# Designing a nanobody against a Methylobacterium DUF6894 protein

The target is a DUF6894 domain-containing protein from Methylobacterium: MPRYFIDLHDGSQPIHDEVGFDLPDLPAARAKVTRIMSAIARDMLPDVERQDYVACVRDGVGKVVYRARLSLAAEMVE

The starting nanobody, numbered sequentially, is: QVQLVESGGGLVQAEGSLRLSCLVSGDVQLVLFMGWYRQAPGKQREFVARISLSGNVHYADSVRGRFTISKDNSKKTLYLQMGSLQPEDTAVYYCRLATEDDYWGQGTQVTVSS

Computed backbone of the complex, before any changes:
């Protein structure tokens, strides 16, 4: 089973995945990133005006093969 | 299998301090957030504090300045240092580990007497 590595970036220090996940193909890795982003979206802070998250999927040779960004920009309206 | 076990709760007088611990056991690969929530009788569970794996912290307004969240990766333990405790802080405190899956501890009771 192929191994994919999912790095997360939250705007400060990146979280580098050195262990990886055994997933059957790239569509499975994309689905996993979608679930991760959904979990992040449910935990987004209500009192922070900007929140940005990037997930990068690397394959077994270290090539980035998929990237997803989740962004929230919010403001008080007078 | 991932398990979270809270400890450190108890009865304390107002203005007192407590330190909660949450031991994480099991194999966890991708941690998004670790945090503390609380639920007082008859109320909805509410956010208290969280820390990201990268170390970014966030607090509910009601506890900012009084509570400190921290973690010790070598001990696989999340902490909540609670100071200047008030009767309104009385609740069951839950440890949470947010991954793709959502894990909760069984809770530890904190009671602050006036």
């Amino acid at each position: 089973m192929p191994r994919y590595f999912i790095d997360l970036h939250d705007g400060s220090q990146p979280i580098h995945d050195e262990v990886g996940f055994d997933l059957p193909d790239l569509p499975a890795a994309r689905a996993k990133v979608t679930r991760i982003m959904s979990a992040i979206a449910r935990d987004m802070l209500p009192d922070v005006e900007r929140q940005d998250y990037v997930a990068c999927v690397r394959d077994g040779v270290g090539k980035v093969v998929y990237r997803a960004r989740l962004s929230l920009a919010a403001e008080m309206v007078e | 299998q991932v398990q979270l076990v809270e400890s450190g709760g108890g009865l304390v007088q107002a203005e007192g301090s407590l330190r909660l611990s949450c031991l994480v056991s099991g194999d966890v690969q991708l941690v998004l957030f670790m945090g503390w929530y609380r639920q007082a009788p008859g109320k909805q569970r509410e956010f208290v504090a969280r820390i990201s794996l990268s170390g970014n912290v966030h607090y509910a307004d009601s506890v900012r300045g009084r509570f400190t969240i921290s973690k010790d990766n070598s001990k696989k333990t999340l902490y909540l240092q609670m100071g200047s405790l008030q009767p309104e802080d009385t609740a069951v405190y839950y440890c949470r580990l947010a991954t793709e899956d959502d894990y909760w501890g069984q809770g530890t009771q904190v009671t602050v007497s006036s």

All structures here are modelled, and every effect on binding comes from computation rather than experiment.

## The helix face and its neighboring loops

The first mutant swaps the binder's leucine 32 to glycine and asparagine 56 to histidine. In CDR1, Leu32 rests on target Ile36 and Ile40; in CDR2, Asn56 hydrogen-bonds to target Asp10 and Ser12. The mutant scores far below the start, which remains the working design. No reliable pose emerges, perhaps because glycine leaves the helix's hydrophobic face uncovered.

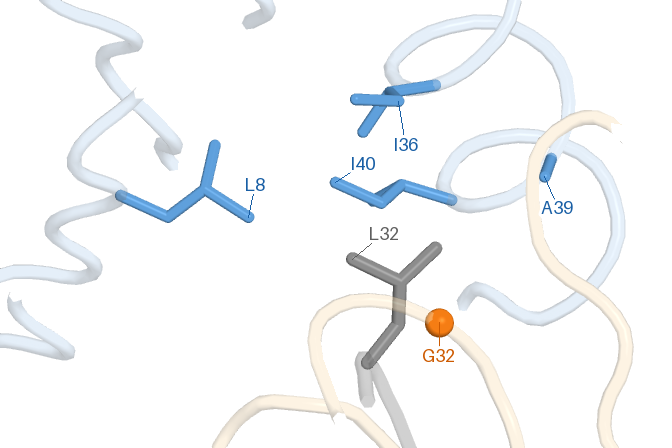
Leucine 32 to glycine near Ile36 and Ile40, with the old side chain gray, the new one orange and target residues blue. Throughout, dashed lines are the polar contacts of just the one model drawn; the description keeps to bonds found in a majority of the models.

The next swaps are arginine 50 to leucine, serine 54 to glycine and glutamate 100 to serine. Arg50 hydrogen-bonds to the target's Asp43 backbone, Ser54 to its Asp10, and CDR3's Glu100 forms salt bridges with its Lys32 and Arg35. Predicted binding is much weaker. The model finds no convincing placement, plausibly because polar anchors vanish across the site.

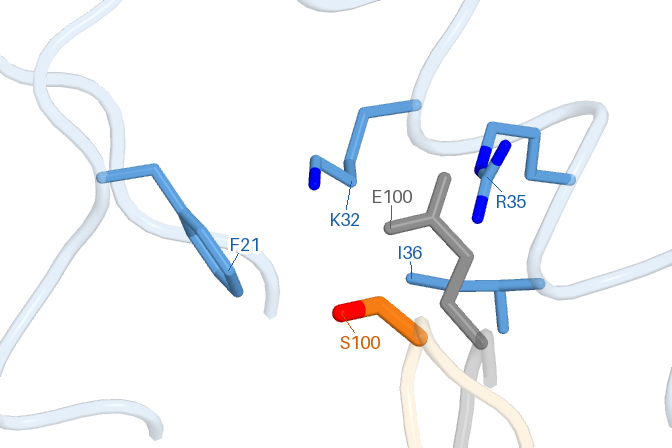
Glutamate 100 to serine near target Lys32, Arg35 and Ile36.

Another mutant takes glutamine 29 to leucine, phenylalanine 33 to histidine and asparagine 56 to lysine. Gln29 lies on target Val19 and Phe21 and bonds to the Gly20 backbone, while Phe33 touches target Ile40, Asp43 and Tyr53. These swaps are expected to hurt. Leu29 loses the backbone bond, Lys56 has no stable partner, and His33 contacts only Asp43, with a hydrogen bond that seemingly cannot compensate.

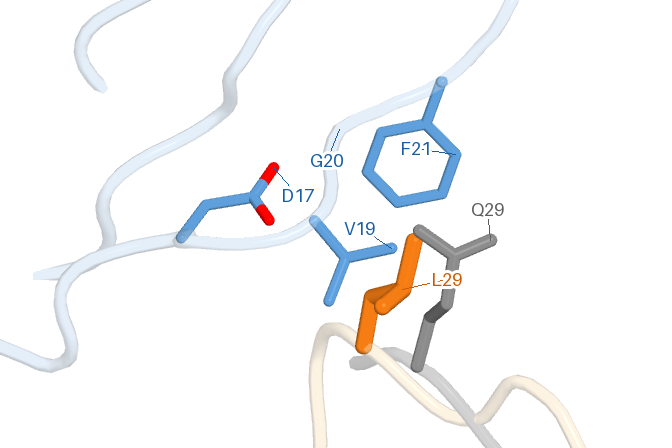
Glutamine 29 to leucine near target Val19, Gly20 and Phe21.

Valine 31 to methionine, at a position without steady contact, accompanies leucine 32 to phenylalanine and arginine 50 to histidine, which alter the contacts with target Ile36, Ile40 and Asp43. The result scores far below the working design. Its pose is uncertain; a ring may fit poorly against the isoleucines, and histidine lacks arginine's reach.

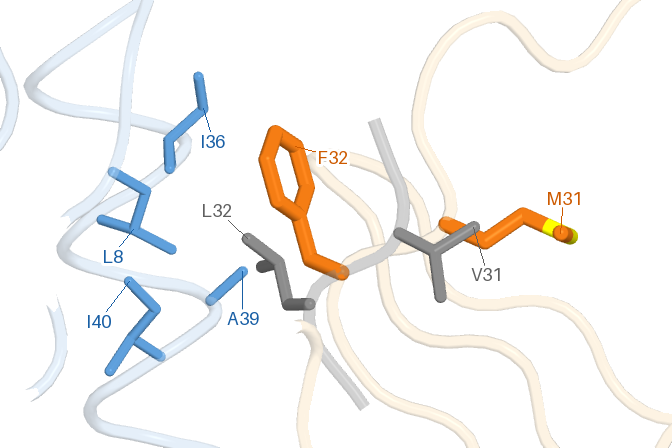
Leucine 32 to phenylalanine and valine 31 to methionine near target Ile36 and Ile40.

Now phenylalanine 33 goes to valine, arginine 50 to methionine and histidine 58 to lysine. Like Arg50, His58 leans on target Leu45; it also hydrogen-bonds to Asp47. This mutant is predicted to bind more weakly. The Leu45 contacts survive, but both hydrogen bonds go and Val33 misses target Ile40 and Tyr53, so the remaining packing appears insufficient.

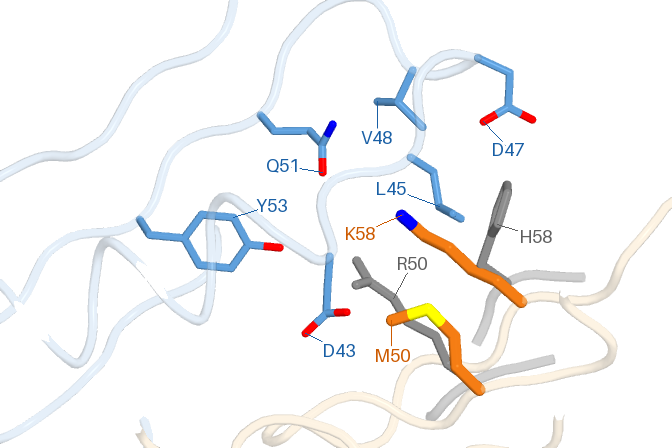
Arginine 50 to methionine and histidine 58 to lysine near target Asp43, Leu45 and Asp47.

## The strand and the charged side of the helix

The following mutant swaps glutamine 29 to histidine, leucine 53 to phenylalanine and glutamate 100 to aspartate. Gln29 sits at the target's Val19–Phe21 loop, Leu53 touches only Ile15, and Glu100 pairs with Lys32 and Arg35. It scores above the start and becomes the working design. His29 preserves glutamine's contacts, while Phe53 spreads over target Leu8, His9, Asp10, Ile15 and Tyr53. Asp100 keeps the salt bridges and adds a backbone hydrogen bond to Arg35, which now also pairs with binder Asp101. Broader packing and better charge pairing may both contribute.

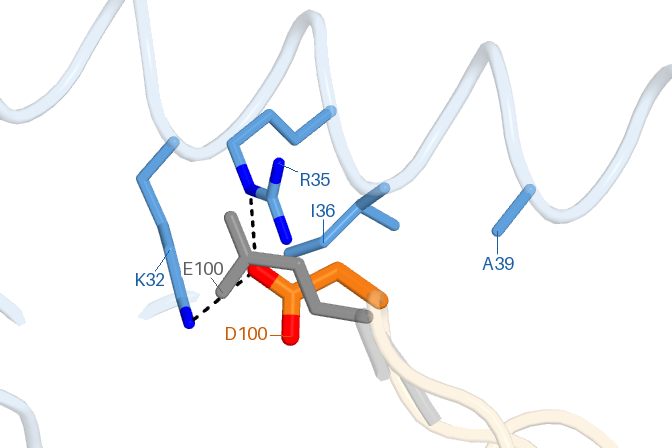
Glutamate 100 to aspartate near target Lys32, Arg35 and Ile36.

Leucine 30 to tyrosine comes with serine 52 to aspartate and serine 54 to valine. Leu30 now touches target Ile6, Leu8 and Phe21, Ser52 grazes Asp10, and Ser54 hydrogen-bonds to Asp10 and Ser12. The mutant scores below the working design. Tyr30 makes wider contact, but Asp52 brings negative charge beside target Asp10, and Val54 cannot replace serine's bonds. Repulsion and lost polar pairing are likely costs.

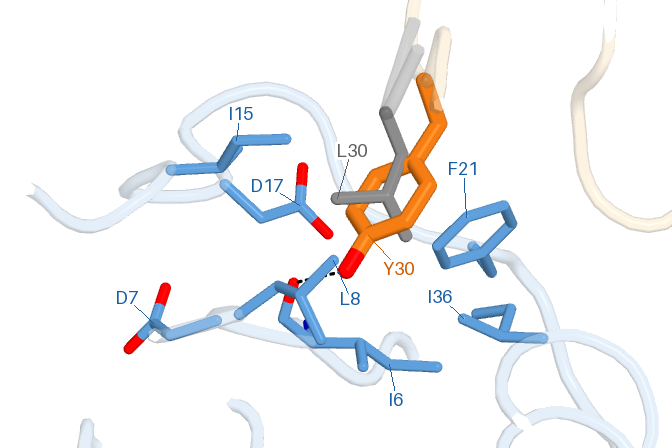
Leucine 30 to tyrosine near target Ile6, Ile15, Asp17 and Phe21.

Next come phenylalanine 33 to tyrosine, alanine 98 to valine and aspartate 102 to threonine. Phe33 rests on target Ile40 and Asp43, Ala98 brushes Asp43, and Asp102 has no lasting contact. Tighter binding is predicted, and all three swaps carry forward. Tyr33 retains only Asp43, Val98 lightly touches the helix, and Thr102 hydrogen-bonds to target Arg42. That bond may explain the gain, although binder Asn56 loses its bond to Asp10.

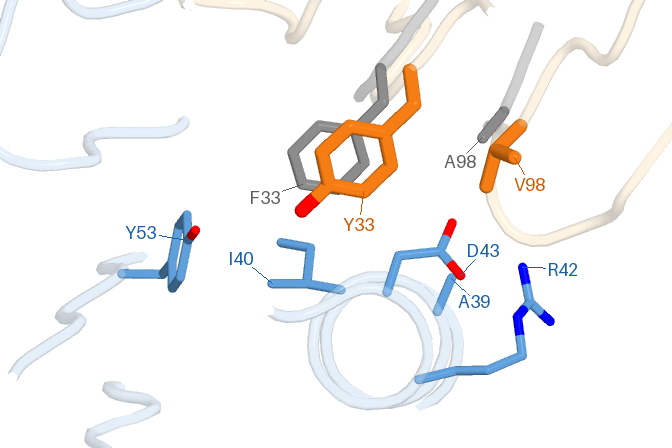
Phenylalanine 33 to tyrosine and alanine 98 to valine near target Ala39, Arg42 and Asp43.

Leucine 30 to tyrosine is now paired with methionine 34 to isoleucine. Leu30 still touches target Ile6, Leu8 and Phe21, while Met34 has no steady partner. The pair is expected to help and joins the working design. Tyr30 hydrogen-bonds to the Ile6 backbone and packs against Ile6, Ile15, Asp17, Phe21 and Ile36; binder His29 shifts its bond from Gly20 to Asp17. Since Ile34 stays off the target, tyrosine is the likelier contributor, suggesting that the swaps at 52 and 54 caused the earlier drop.

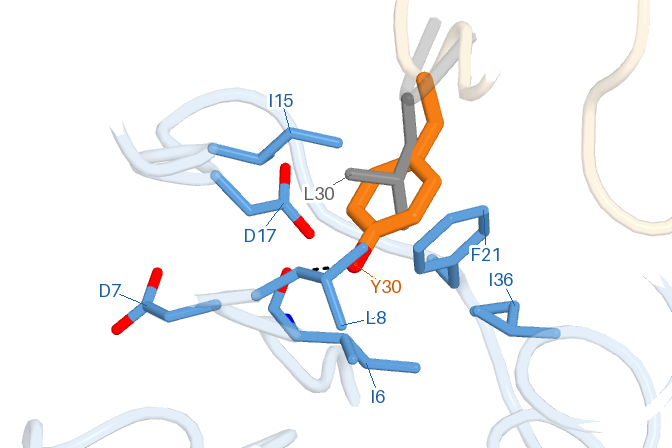
Leucine 30 to tyrosine near target Ile6, Leu8, Phe21 and Ile36.

Tyrosine 33 to valine and threonine 102 to tyrosine alter the residues that meet target Asp43 and Arg42, respectively. Together they are expected to hurt, and neither is kept. Val33 only skims Asp43, and Tyr102 lies on Ala39 without the Arg42 bond. Binder Leu32 also leaves Ile40, so the hold on the helix probably loosens.

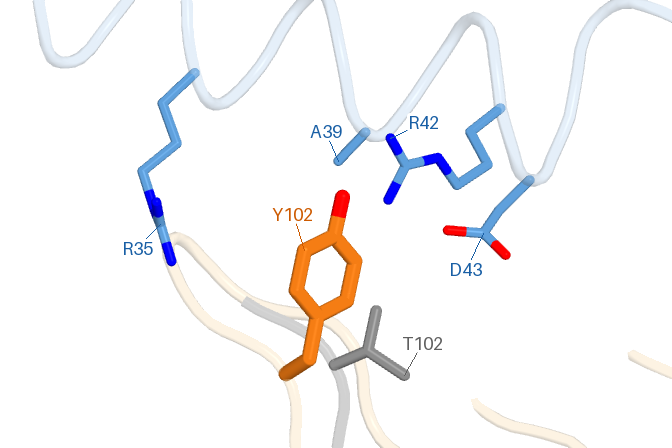
Threonine 102 to tyrosine near target Ala39 and Arg42.

## The patch around target Leu8 and Ile15

This mutant swaps arginine 50 to methionine, phenylalanine 53 to arginine and histidine 58 to tryptophan. Arg50 and His58 meet target Leu45, while Phe53 covers target Leu8, Asp10, Pro14, Ile15 and Tyr53. It scores far below the working design. No dependable pose results; a charge on this largely hydrophobic patch is one possible cause.

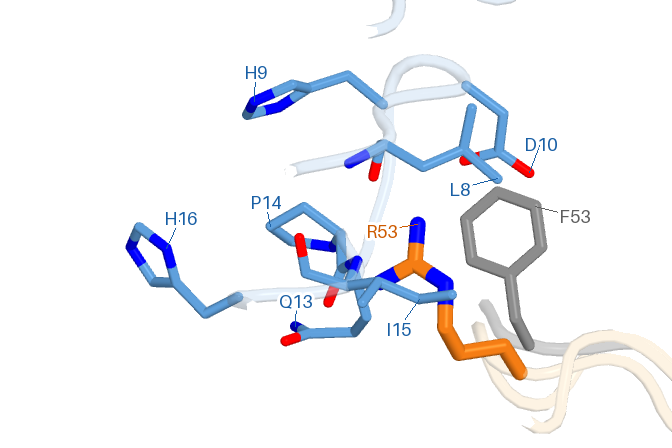
Phenylalanine 53 to arginine, laid onto the working design's pose, near target Leu8, Asp10 and Ile15.

Valine 31 to isoleucine and leucine 32 to isoleucine accompany phenylalanine 53 to serine. Val31 grazes target Ile15, Leu32 sits on Ile36 and Ile40, and Phe53 covers the patch. The mutant is predicted to bind much more weakly. Ile31 changes little, Ile32 trades Ile36 for Leu8, and Ser53 reaches only Ile15. Lost packing probably outweighs new hydrogen bonds elsewhere.

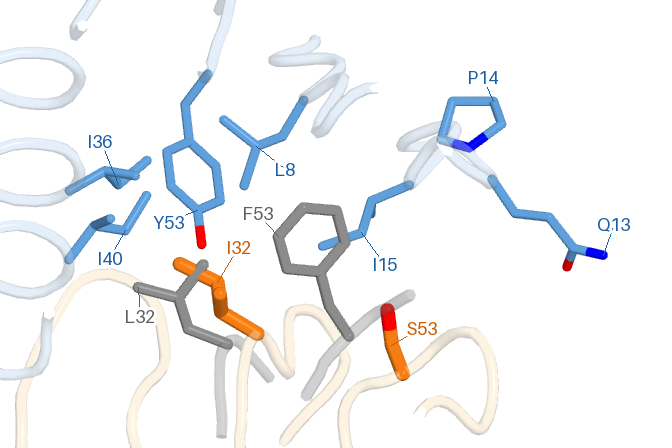
Phenylalanine 53 to serine and leucine 32 to isoleucine near target Leu8, Ile15, Ile36 and Ile40.

Tyrosine 30 to aspartate and phenylalanine 53 to methionine replace two rings that both touch target Ile15. The swaps are expected to hurt badly. The model cannot place this binder with confidence, perhaps because aromatic packing is lost and Asp30 would sit near target Asp17.

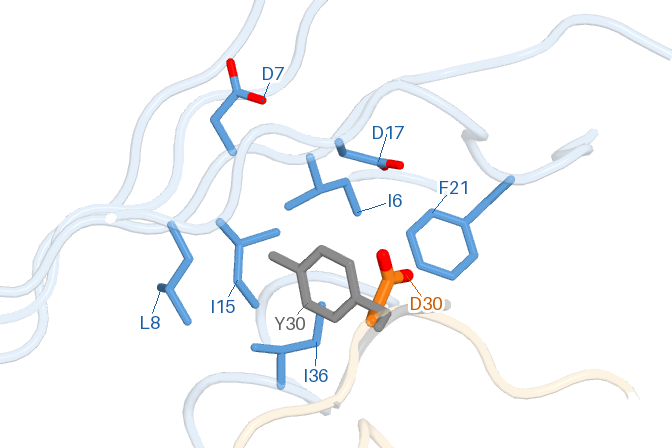
Tyrosine 30 to aspartate, laid onto the working design's pose, near target Ile6, Asp17 and Phe21.

## Target Lys32 and Arg35

Here phenylalanine 53 goes to glutamate, aspartate 100 to glutamate and aspartate 101 to glycine. Phe53 lies on the Leu8 patch, both aspartates pair with target Arg35, and Asp100 also pairs with Lys32. The score falls far below the working design's. Glu53 touches only Ile15, and Gly101 loses its salt bridge. Glu100 keeps its charge pairs but loses the backbone bond and some packing, so the damage is probably shared.

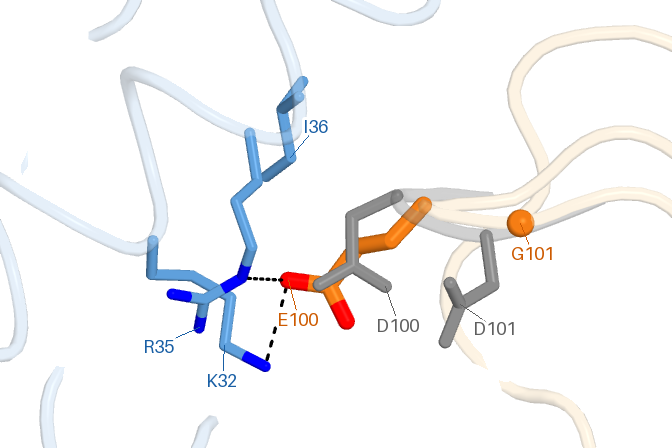
Aspartate 100 to glutamate and aspartate 101 to glycine near target Lys32 and Arg35.

Phenylalanine 53 to tyrosine joins aspartate 100 to serine and threonine 102 to isoleucine. The old residues engage the target's Leu8 patch, Lys32 and Arg35, and Arg42, respectively. Binding is predicted to be far weaker. The binder's Tyr53 keeps most of the packing and hydrogen-bonds to target Asp10, though Ser54 loses its own bond there. Ser100 bonds to Lys32 without salt bridges, and Ile102 merely brushes Arg42, making CDR3 the likelier source of the loss.

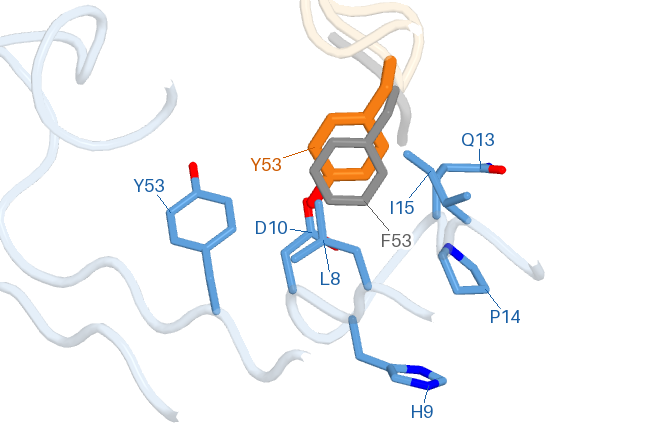
Phenylalanine 53 to tyrosine near target Leu8, Asp10 and Ile15.

A further mutant swaps serine 54 to glycine, aspartate 100 to glutamine and aspartate 101 to glutamate. Ser54 bonds to target Asp10 and Ser12, and the aspartates hold Lys32 and Arg35. It scores below the working design. Gly54 and Gln100 make only glancing contacts, and Glu101 loses Arg35 despite its charge, suggesting that placement matters as well.

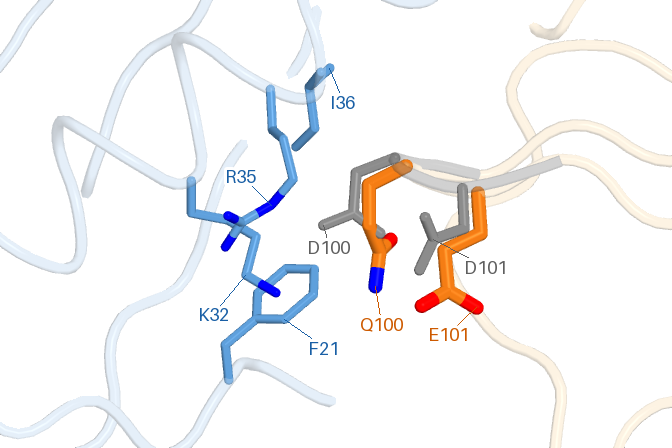
Aspartate 100 to glutamine and aspartate 101 to glutamate near target Lys32 and Arg35.

## The whole interface

The best design carries His29, Tyr30, Tyr33, Ile34, Phe53, Val98, Asp100 and Thr102. It scores far above the start, with a confidently predicted interface.

Its sequence is: QVQLVESGGGLVQAEGSLRLSCLVSGDVHYVLYIGWYRQAPGKQREFVARISFSGNVHYADSVRGRFTISKDNSKKTLYLQMGSLQPEDTAVYYCRLVTDDTYWGQGTQVTVSS

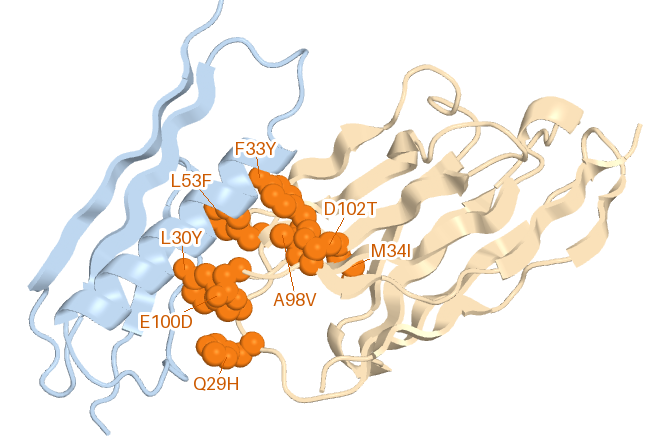
The final complex, with the target pale blue, the binder pale orange and side chains that differ from the start as orange spheres.

Because the swaps come in groups, each position's preference is an inference. The predictions favor aromatic rings at binder positions 30 and 53, covering the target's Ile6, Leu8, Ile15 and Phe21, with leucine at 32 against Ile36 and Ile40 and a large ring at 33 beside Asp43.

Around this core, they favor matched polar partners: binder Asp100 and Asp101 for the target's Lys32 and Arg35 region, Arg50 and Arg96 for Asp43, Thr102 for Arg42, Ser54 for Asp10 and Ser12, and His29 for Asp17. They disfavor small or charged replacements for the rings, added negative charge beside target Asp10, and swaps that remove these salt bridges and hydrogen bonds.